Biochemist: A histidine on one helix of the target, ribosomal RNA small subunit methyltransferase G from Thermaceae, lies ringed by nanobody side chains in the starting model.

The target sequence is: MKDPRLEAYVELLRRYGQTLDLASPRVLENPWPHLEAALAYAEPIPHGEAVLDVGSGGGLPGIPLAIARPDLEITLAEVRKRRAAFLELAVHHLGLTNVRVYNGDVRKWSGRVAYVTAQAVASFADVYRIVRHAARYPMVLISRKGADWEGEVAALGAEAFHVKPLGGGAYLVALRIERERV

The starting nanobody, numbered sequentially rather than by an antibody scheme, is: EVQLVESGGGVVQPGGSLRLSCAASGFTFSDYHAYWYRQAAGIERELIASISTSGFAVYVDSVKGRFTISRDNSENTMYLQMNSLRAEDTGLYYCTAAKPGLIVRGPSDYLYWGQGTLVTVSS

Predicted structure:
Amino acid sequence: MKDPRLEAYVELLRRYGQTLDLASPRVLENPWPHLEAALAYAEPIPHGEAVLDVGSGGGLPGIPLAIARPDLEITLAEVRKRRAAFLELAVHHLGLTNVRVYNGDVRKWSGRVAYVTAQAVASFADVYRIVRHAARYPMVLISRKGADWEGEVAALGAEAFHVKPLGGGAYLVALRIERERV
Amino acid sequence: EVQLVESGGGVVQPGGSLRLSCAASGFTFSDYHAYWYRQAAGIERELIASISTSGFAVYVDSVKGRFTISRDNSENTMYLQMNSLRAEDTGLYYCTAAKPGLIVRGPSDYLYWGQGTLVTVSS
């Protein structure tokens, strides 16, 4: 049985997604597989952790993750003001008290976090460069990746400790960075 | 002094319409998200509609399609157009505001609560 808050979130995403550019047209046409994939992000995250969702957009994976894992303290980072406003109103209407929205450049975010989610926008190396100033080590980066995920992990000089096939040639990949890299 | 003052309530028949106003003063209203709550006798206030700083709106299911929230930042005013009113819409209606980035966990996190405006839907 789907959580009613997931259904409410999908309705908001469909209603406002194109106008506010919250997700790709493919996601907006059929959001449920992407929400289910977002729930997979929870698997490598220990109980009670703080999580930063980089480039949250319309809230994927951050909002589904927050619904599924009320024990997590989640920050949704989004630089675009209108997208950030959508996230704030959505989080409020969904009753999610474990979520904060950061409207700004992640490089200037003052928090500290060991767990970072980022959905399919940039390489692991690019995500690390953006968040390294806020890292608690060991730091874990979690992202949805295509068939080339092994190359991205190797380019960062890290190893993936969690890899889950999502179907359609996609994988959920979590890697661990033990200490600061240059 | 920060204030948000509700007006426009009254007595209407089922199926009727009312337009509520929320006049803001003492702060830069355009910087705030704004909200309509209602409170029926003997129950807690419930959120019914919200509107972002730029006018994008979200509604709870019970009012969707019947109520329209809007704002005029140049007049520091928010509105709630209520159509197709039902007996269960009877209650005291409040407007309030919160700054972007603030987590709202309870009523004390909002900027201000006024006296509200009473809406009675009765035949």

What does the binder change S50->Y in CDR2 do?

Structural biologist: All structures here are modelled, and all binding effects are predicted from them, not measured. Predicted affinity decreases sharply. Binder S50 hydrogen-bonds to target H93, next to that ringed histidine, H92. With tyrosine no reliable pose emerges, perhaps because the ring has no room against the helix.

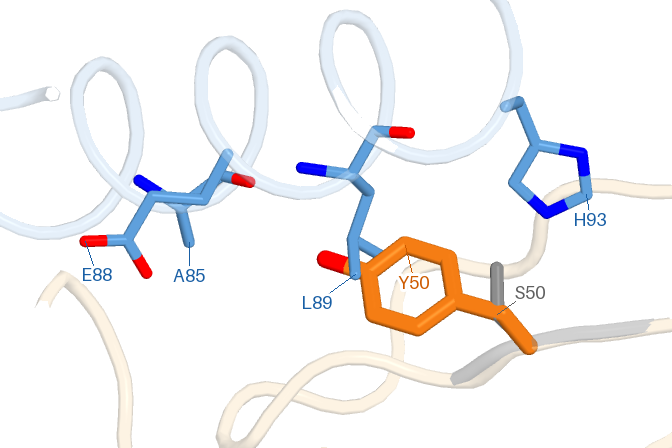
S50->Y overlaid on the parent's pose near target A85, E88, L89 and H93, with the old side chain gray, the new one orange and the target's residues blue. The close-ups each come from a single predicted structure, whose polar contacts are dashed; the description keeps to bonds found in a majority of the models.

Biochemist: What about H33->N, Y59->G and L102->T together, one in each CDR?

Structural biologist: This variant comes out ahead in the prediction and becomes the parent sequence, the basis for further changes and comparisons. Binder H33 hydrogen-bonds to target E88 and rests on L89, whereas asparagine only grazes E88. Either residue at 59 just brushes target H93, and neither at 102 makes steady contact. Elsewhere, binder S52 and F56 gain packing on target A85, while S50 loses its hydrogen bond. No single change can take the credit.

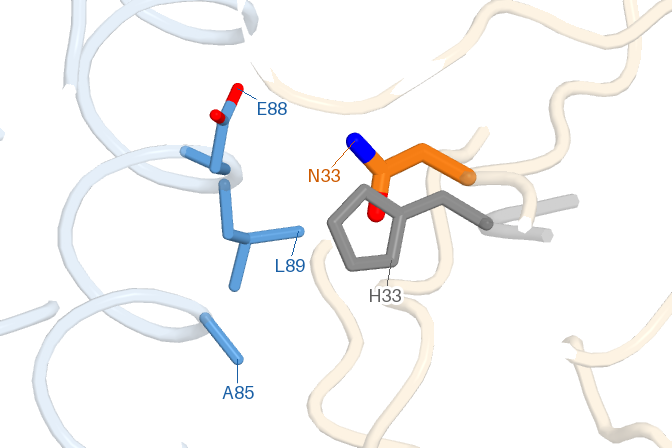
H33->N beside target A85, E88 and L89.

Biochemist: And G101->A in CDR3?

Structural biologist: It is expected to reduce affinity greatly. The glycine's backbone hydrogen bond to target E88 disappears, and alanine only skims target E88 and V101. The loop may need glycine's flexibility or small size to sit well here.

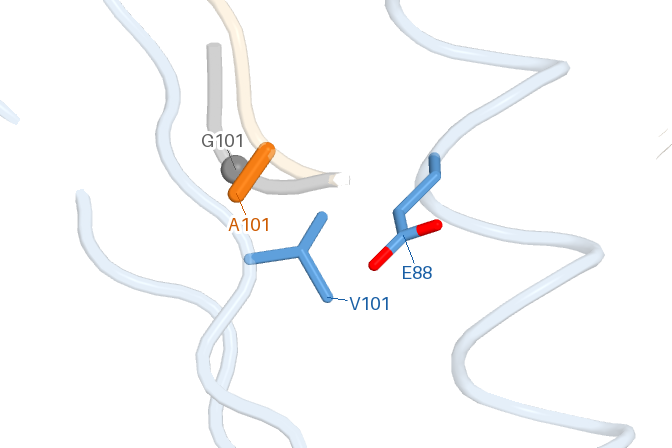
G101->A with target E88 and V101.

Biochemist: How does A57->Q in CDR2 fare?

Structural biologist: It comes out behind in the prediction. Alanine's backbone hydrogen-bonds to target R15 and Y16, while glutamine keeps only the Y16 bond. The longer side chain adds no contact and may displace the backbone.

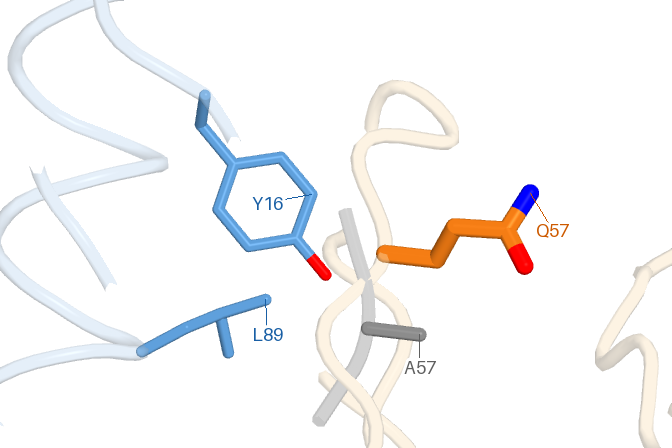
A57->Q near target Y16 and L89.

Biochemist: What happens with N33->K in CDR1?

Structural biologist: Predicted affinity decreases steeply. Asparagine lightly touches target E88, so a positive charge might look attractive, but the lysine variant cannot be placed with confidence. Its length may be hard to accommodate.

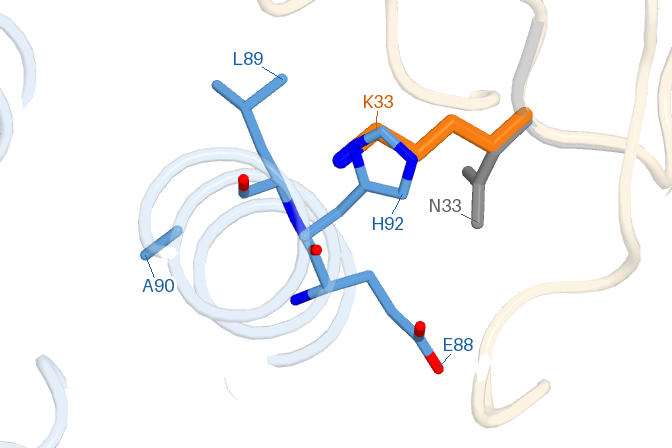
N33->K overlaid on the parent's pose, with target E88, L89, A90 and H92.

Biochemist: And nearby, Y35->T?

Structural biologist: That comes out far behind in the prediction. Binder Y35 lies against target H92, and threonine leaves no dependable pose. A short side chain probably cannot replace the broad surface that a ring offers the histidine.

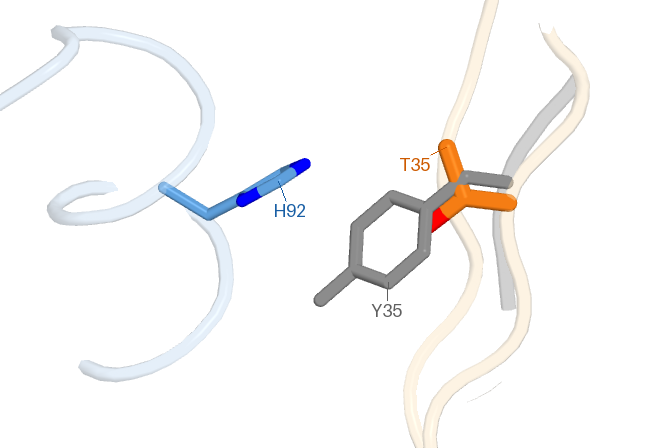
Y35->T beside target H92.

Biochemist: What does S54->L in CDR2 do?

Structural biologist: It is expected to enhance affinity, and it joins the parent sequence. Serine scarcely reaches target K81, R82 and A85, whereas leucine packs against them. Lysine and arginine have hydrocarbon stems beneath their charged tips, which with alanine plausibly form a patch suited to a nonpolar partner.

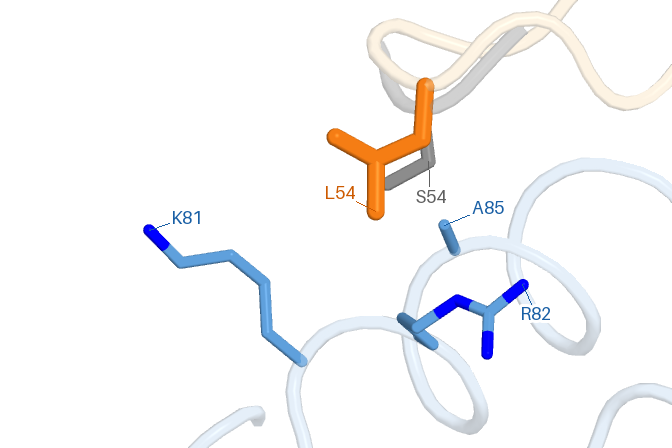
S54->L with target K81, R82 and A85.

Biochemist: How about G101->H?

Structural biologist: There is a large decrease in predicted affinity. Glycine's backbone bonds to target E88 and R100 in this parent. Histidine loses the R100 bond but keeps the other, adding further contact with E88 and a hydrogen bond to target V101's backbone. Binder P100 also leaves E88. These contacts do not readily explain so large a drop; loop strain is one possibility.

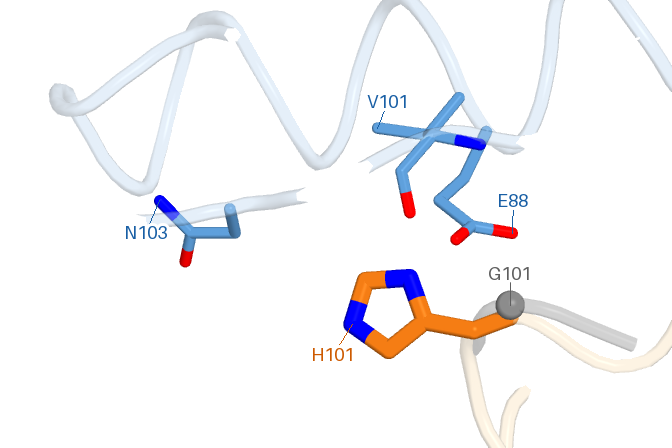
G101->H among target E88, V101 and N103.

Biochemist: And S50->E?

Structural biologist: The variant comes out behind in the prediction. Serine here only brushes target L89 and H92. Glutamate presses against those and H93, hydrogen-bonding to H92 and the H93 backbone. Burying a charge in a tight space may cost more than those bonds repay.

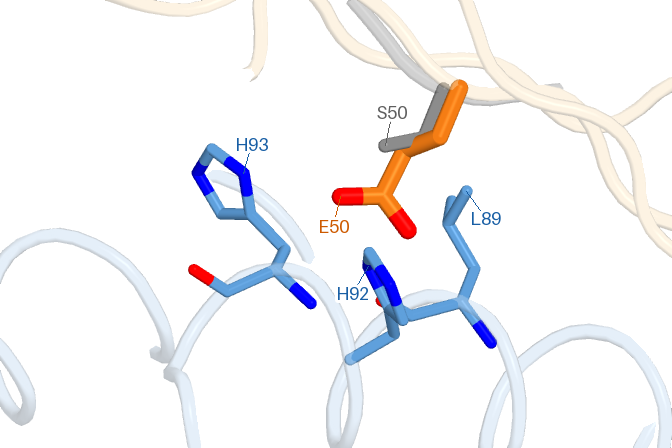
S50->E beside target L89, H92 and H93.

Biochemist: What about F56->V in CDR2?

Structural biologist: It is expected to reduce affinity substantially. Phenylalanine spans target Y16, L20, R82 and A85, bridging two helices, while the valine variant has no trustworthy pose. Valine is nonpolar too, but may be too short to fill that space.

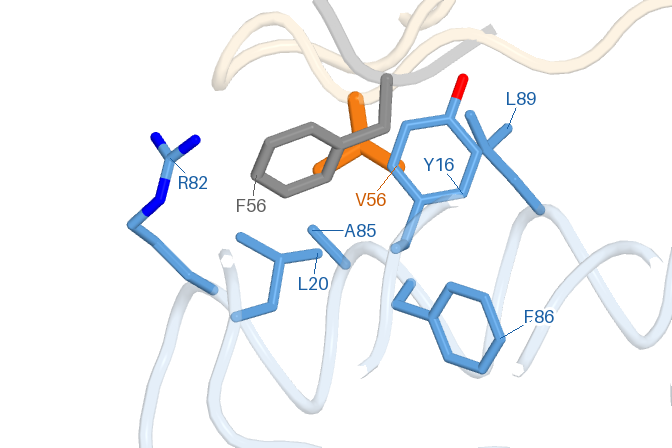
F56->V with target Y16, L20, R82, A85, F86 and L89.

Biochemist: How does S50->W compare with the parent sequence?

Structural biologist: It falls far behind in the prediction. Serine's light touch on target L89 and H92 gives way to a complex that cannot be modelled confidently. As with tyrosine, crowding is the likely cause.

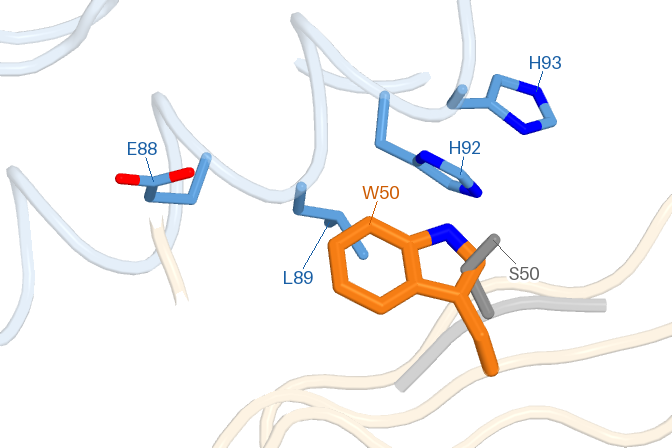
S50->W near target E88, L89, H92 and H93.

Biochemist: And L54->W?

Structural biologist: Predicted affinity is essentially unchanged, so leucine stays. Tryptophan covers the same target residues, K81, R82 and A85, with some contacts gained and others lost elsewhere. The patch seems to tolerate extra bulk without rewarding it.

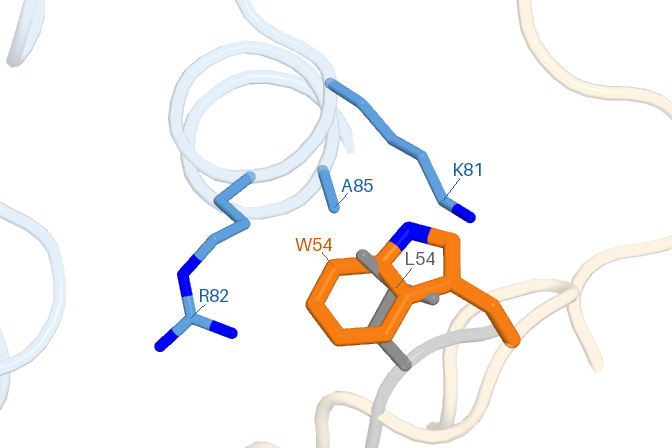
L54->W beside target K81, R82 and A85.

Biochemist: What happens with F56->I?

Structural biologist: Predicted affinity increases, and isoleucine is carried forward. It keeps target L20, R82 and A85 and trades Y16 for F86. Binder L47 and S50 regain target H93 and S52 meets target L89, although binder L54 loses some packing and A57 its bond to target Y16. One carbon larger than valine, isoleucine may fill enough space while letting CDR2 settle differently.

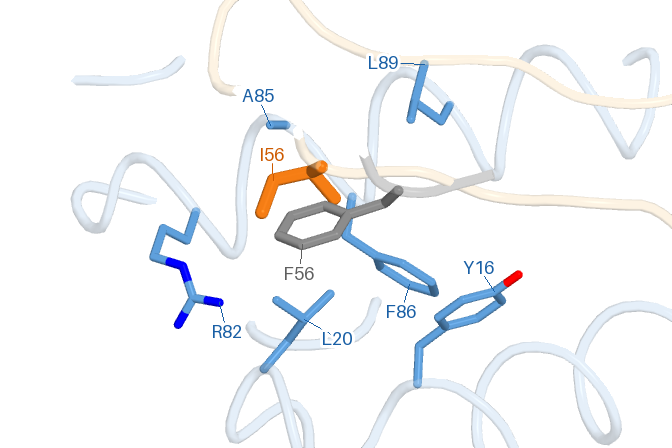
F56->I among target Y16, L20, R82, A85, F86 and L89.

Biochemist: And V58->A in the same loop?

Structural biologist: That is expected to reduce affinity. Valine contacts target Y16, F86, L89 and H93, but alanine reaches only L89 and H93, probably leaving a nonpolar hollow underfilled. Binder L47 and S50 also lose hold of target H93.

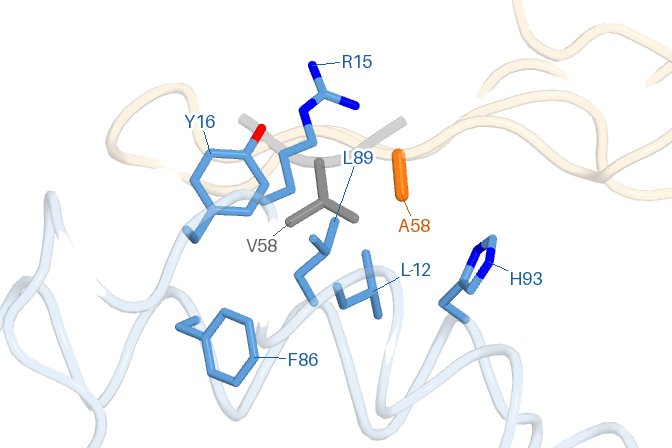
V58->A with target L12, R15, Y16, F86, L89 and H93.

Biochemist: What does N33->Y do?

Structural biologist: Predicted affinity decreases greatly. Asparagine sits at the fringe of target E88 and L89, but with tyrosine the binder shifts, and the ring meets target E43, H162 and K164 instead. That suggests it fits poorly in the original arrangement.

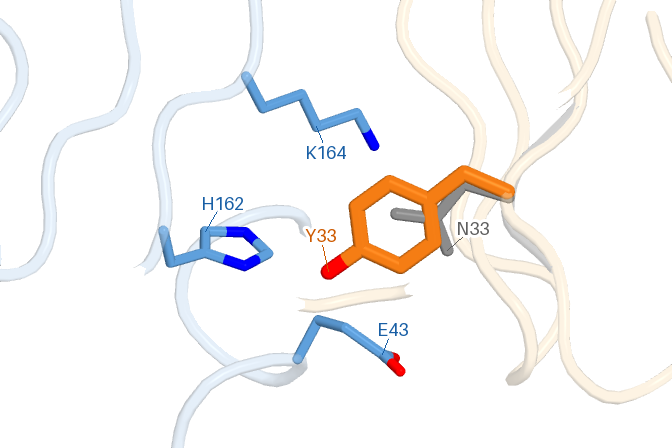
N33->Y with target E43, H162 and K164, the parent overlaid on the variant's pose.

Biochemist: How about S50->T?

Structural biologist: It comes out far behind in the prediction. Serine's hydrogen bond to target H93 is lost, as is binder L47's packing there, and threonine merely grazes target L89 and H92. The hydroxyl remains, so the added methyl branch may be what this tight spot resists.

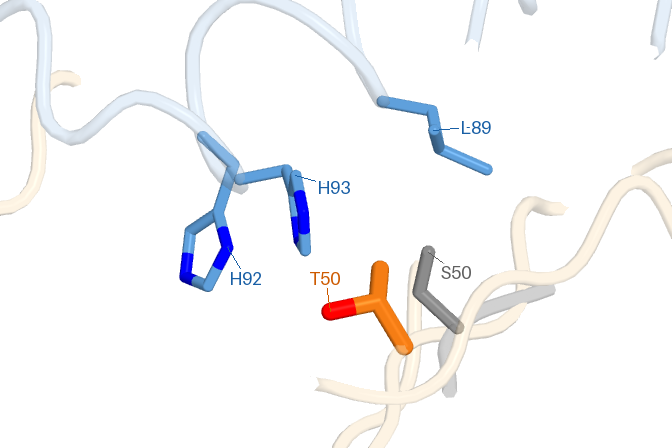
S50->T near target L89, H92 and H93.

Biochemist: And I103->Q in CDR3?

Structural biologist: This change is expected to enhance affinity and enters the parent sequence. Isoleucine simply rests on target T97 and R100. Glutamine hydrogen-bonds to target E73, R100 and the T97 backbone while packing against V99 and R100. Its amide can both donate and accept hydrogen bonds, which likely suits this polar surface of strands and loop. Binder Y35 also gains a hydrogen bond to target H92.

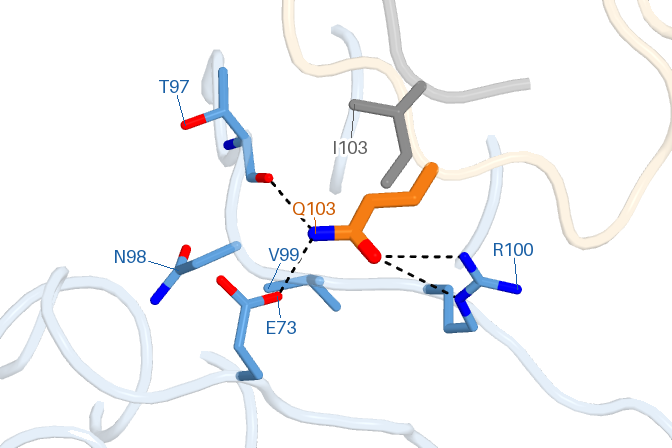
I103->Q with target E73, T97, N98, V99 and R100.

Biochemist: What about A34->M, V58->I and Q103->I together?

Structural biologist: Predicted affinity decreases sharply, so the parent sequence stands. Binder position 34 in CDR1 has no steady contact either way, and isoleucine at 103 gives up glutamine's hydrogen bonds. The pose moves, with residue 58 leaving target Y16 and H93 for L20, A85 and F86, and binder Y35 and S50 losing their bonds to the histidines. Reversing the glutamine change probably contributes, but the blame cannot be apportioned.

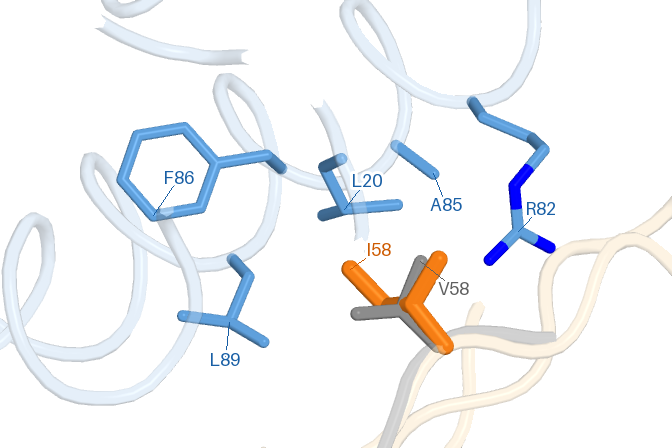
V58->I with target L20, R82, A85, F86 and L89, the parent overlaid on the variant's pose.

Biochemist: Which variant leads overall?

Structural biologist: The one carrying H33->N, S54->L, F56->I, Y59->G, L102->T and I103->Q. It comes out far ahead of the start in the prediction, with a confidently modelled interface.

Its sequence is: EVQLVESGGGVVQPGGSLRLSCAASGFTFSDYNAYWYRQAAGIERELIASISTLGIAVGVDSVKGRFTISRDNSENTMYLQMNSLRAEDTGLYYCTAAKPGTQVRGPSDYLYWGQGTLVTVSS

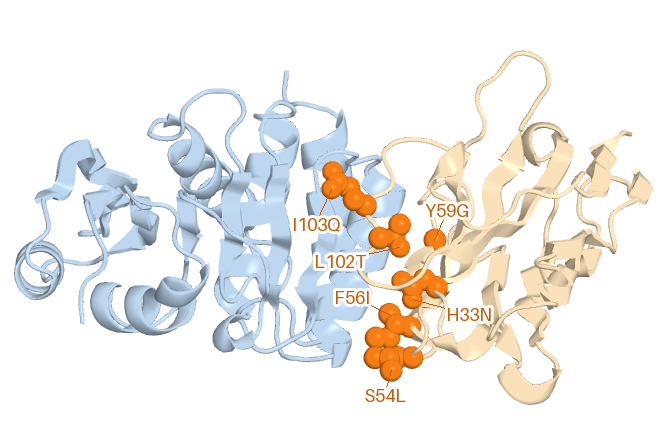
The whole final complex, with the target pale blue, the binder pale orange and side chains that differ from the start as orange spheres.

Biochemist: So what does this target want from a binder?

Structural biologist: The predictions favor enclosing target H92 with binder Y35, L47, V104 and Y110, and placing a small serine at 50 beside target H93. Along the helices they favor nonpolar side chains of suitable size: leucine or tryptophan at 54 against target K81 and R82, isoleucine at 56 against target L20 and R82, and valine at 58 against target Y16, L89 and H93. In CDR3 they favor glycine at 101, its backbone bonded to target E88, and glutamine at 103 for the polar groups of target E73, T97 and R100.

They disfavor shrinking binder Y35 to threonine, 56 to valine or 58 to alanine, putting lysine or tyrosine at 33 or glutamine at 57, and enlarging S50 or G101, even when the larger residue makes more contacts.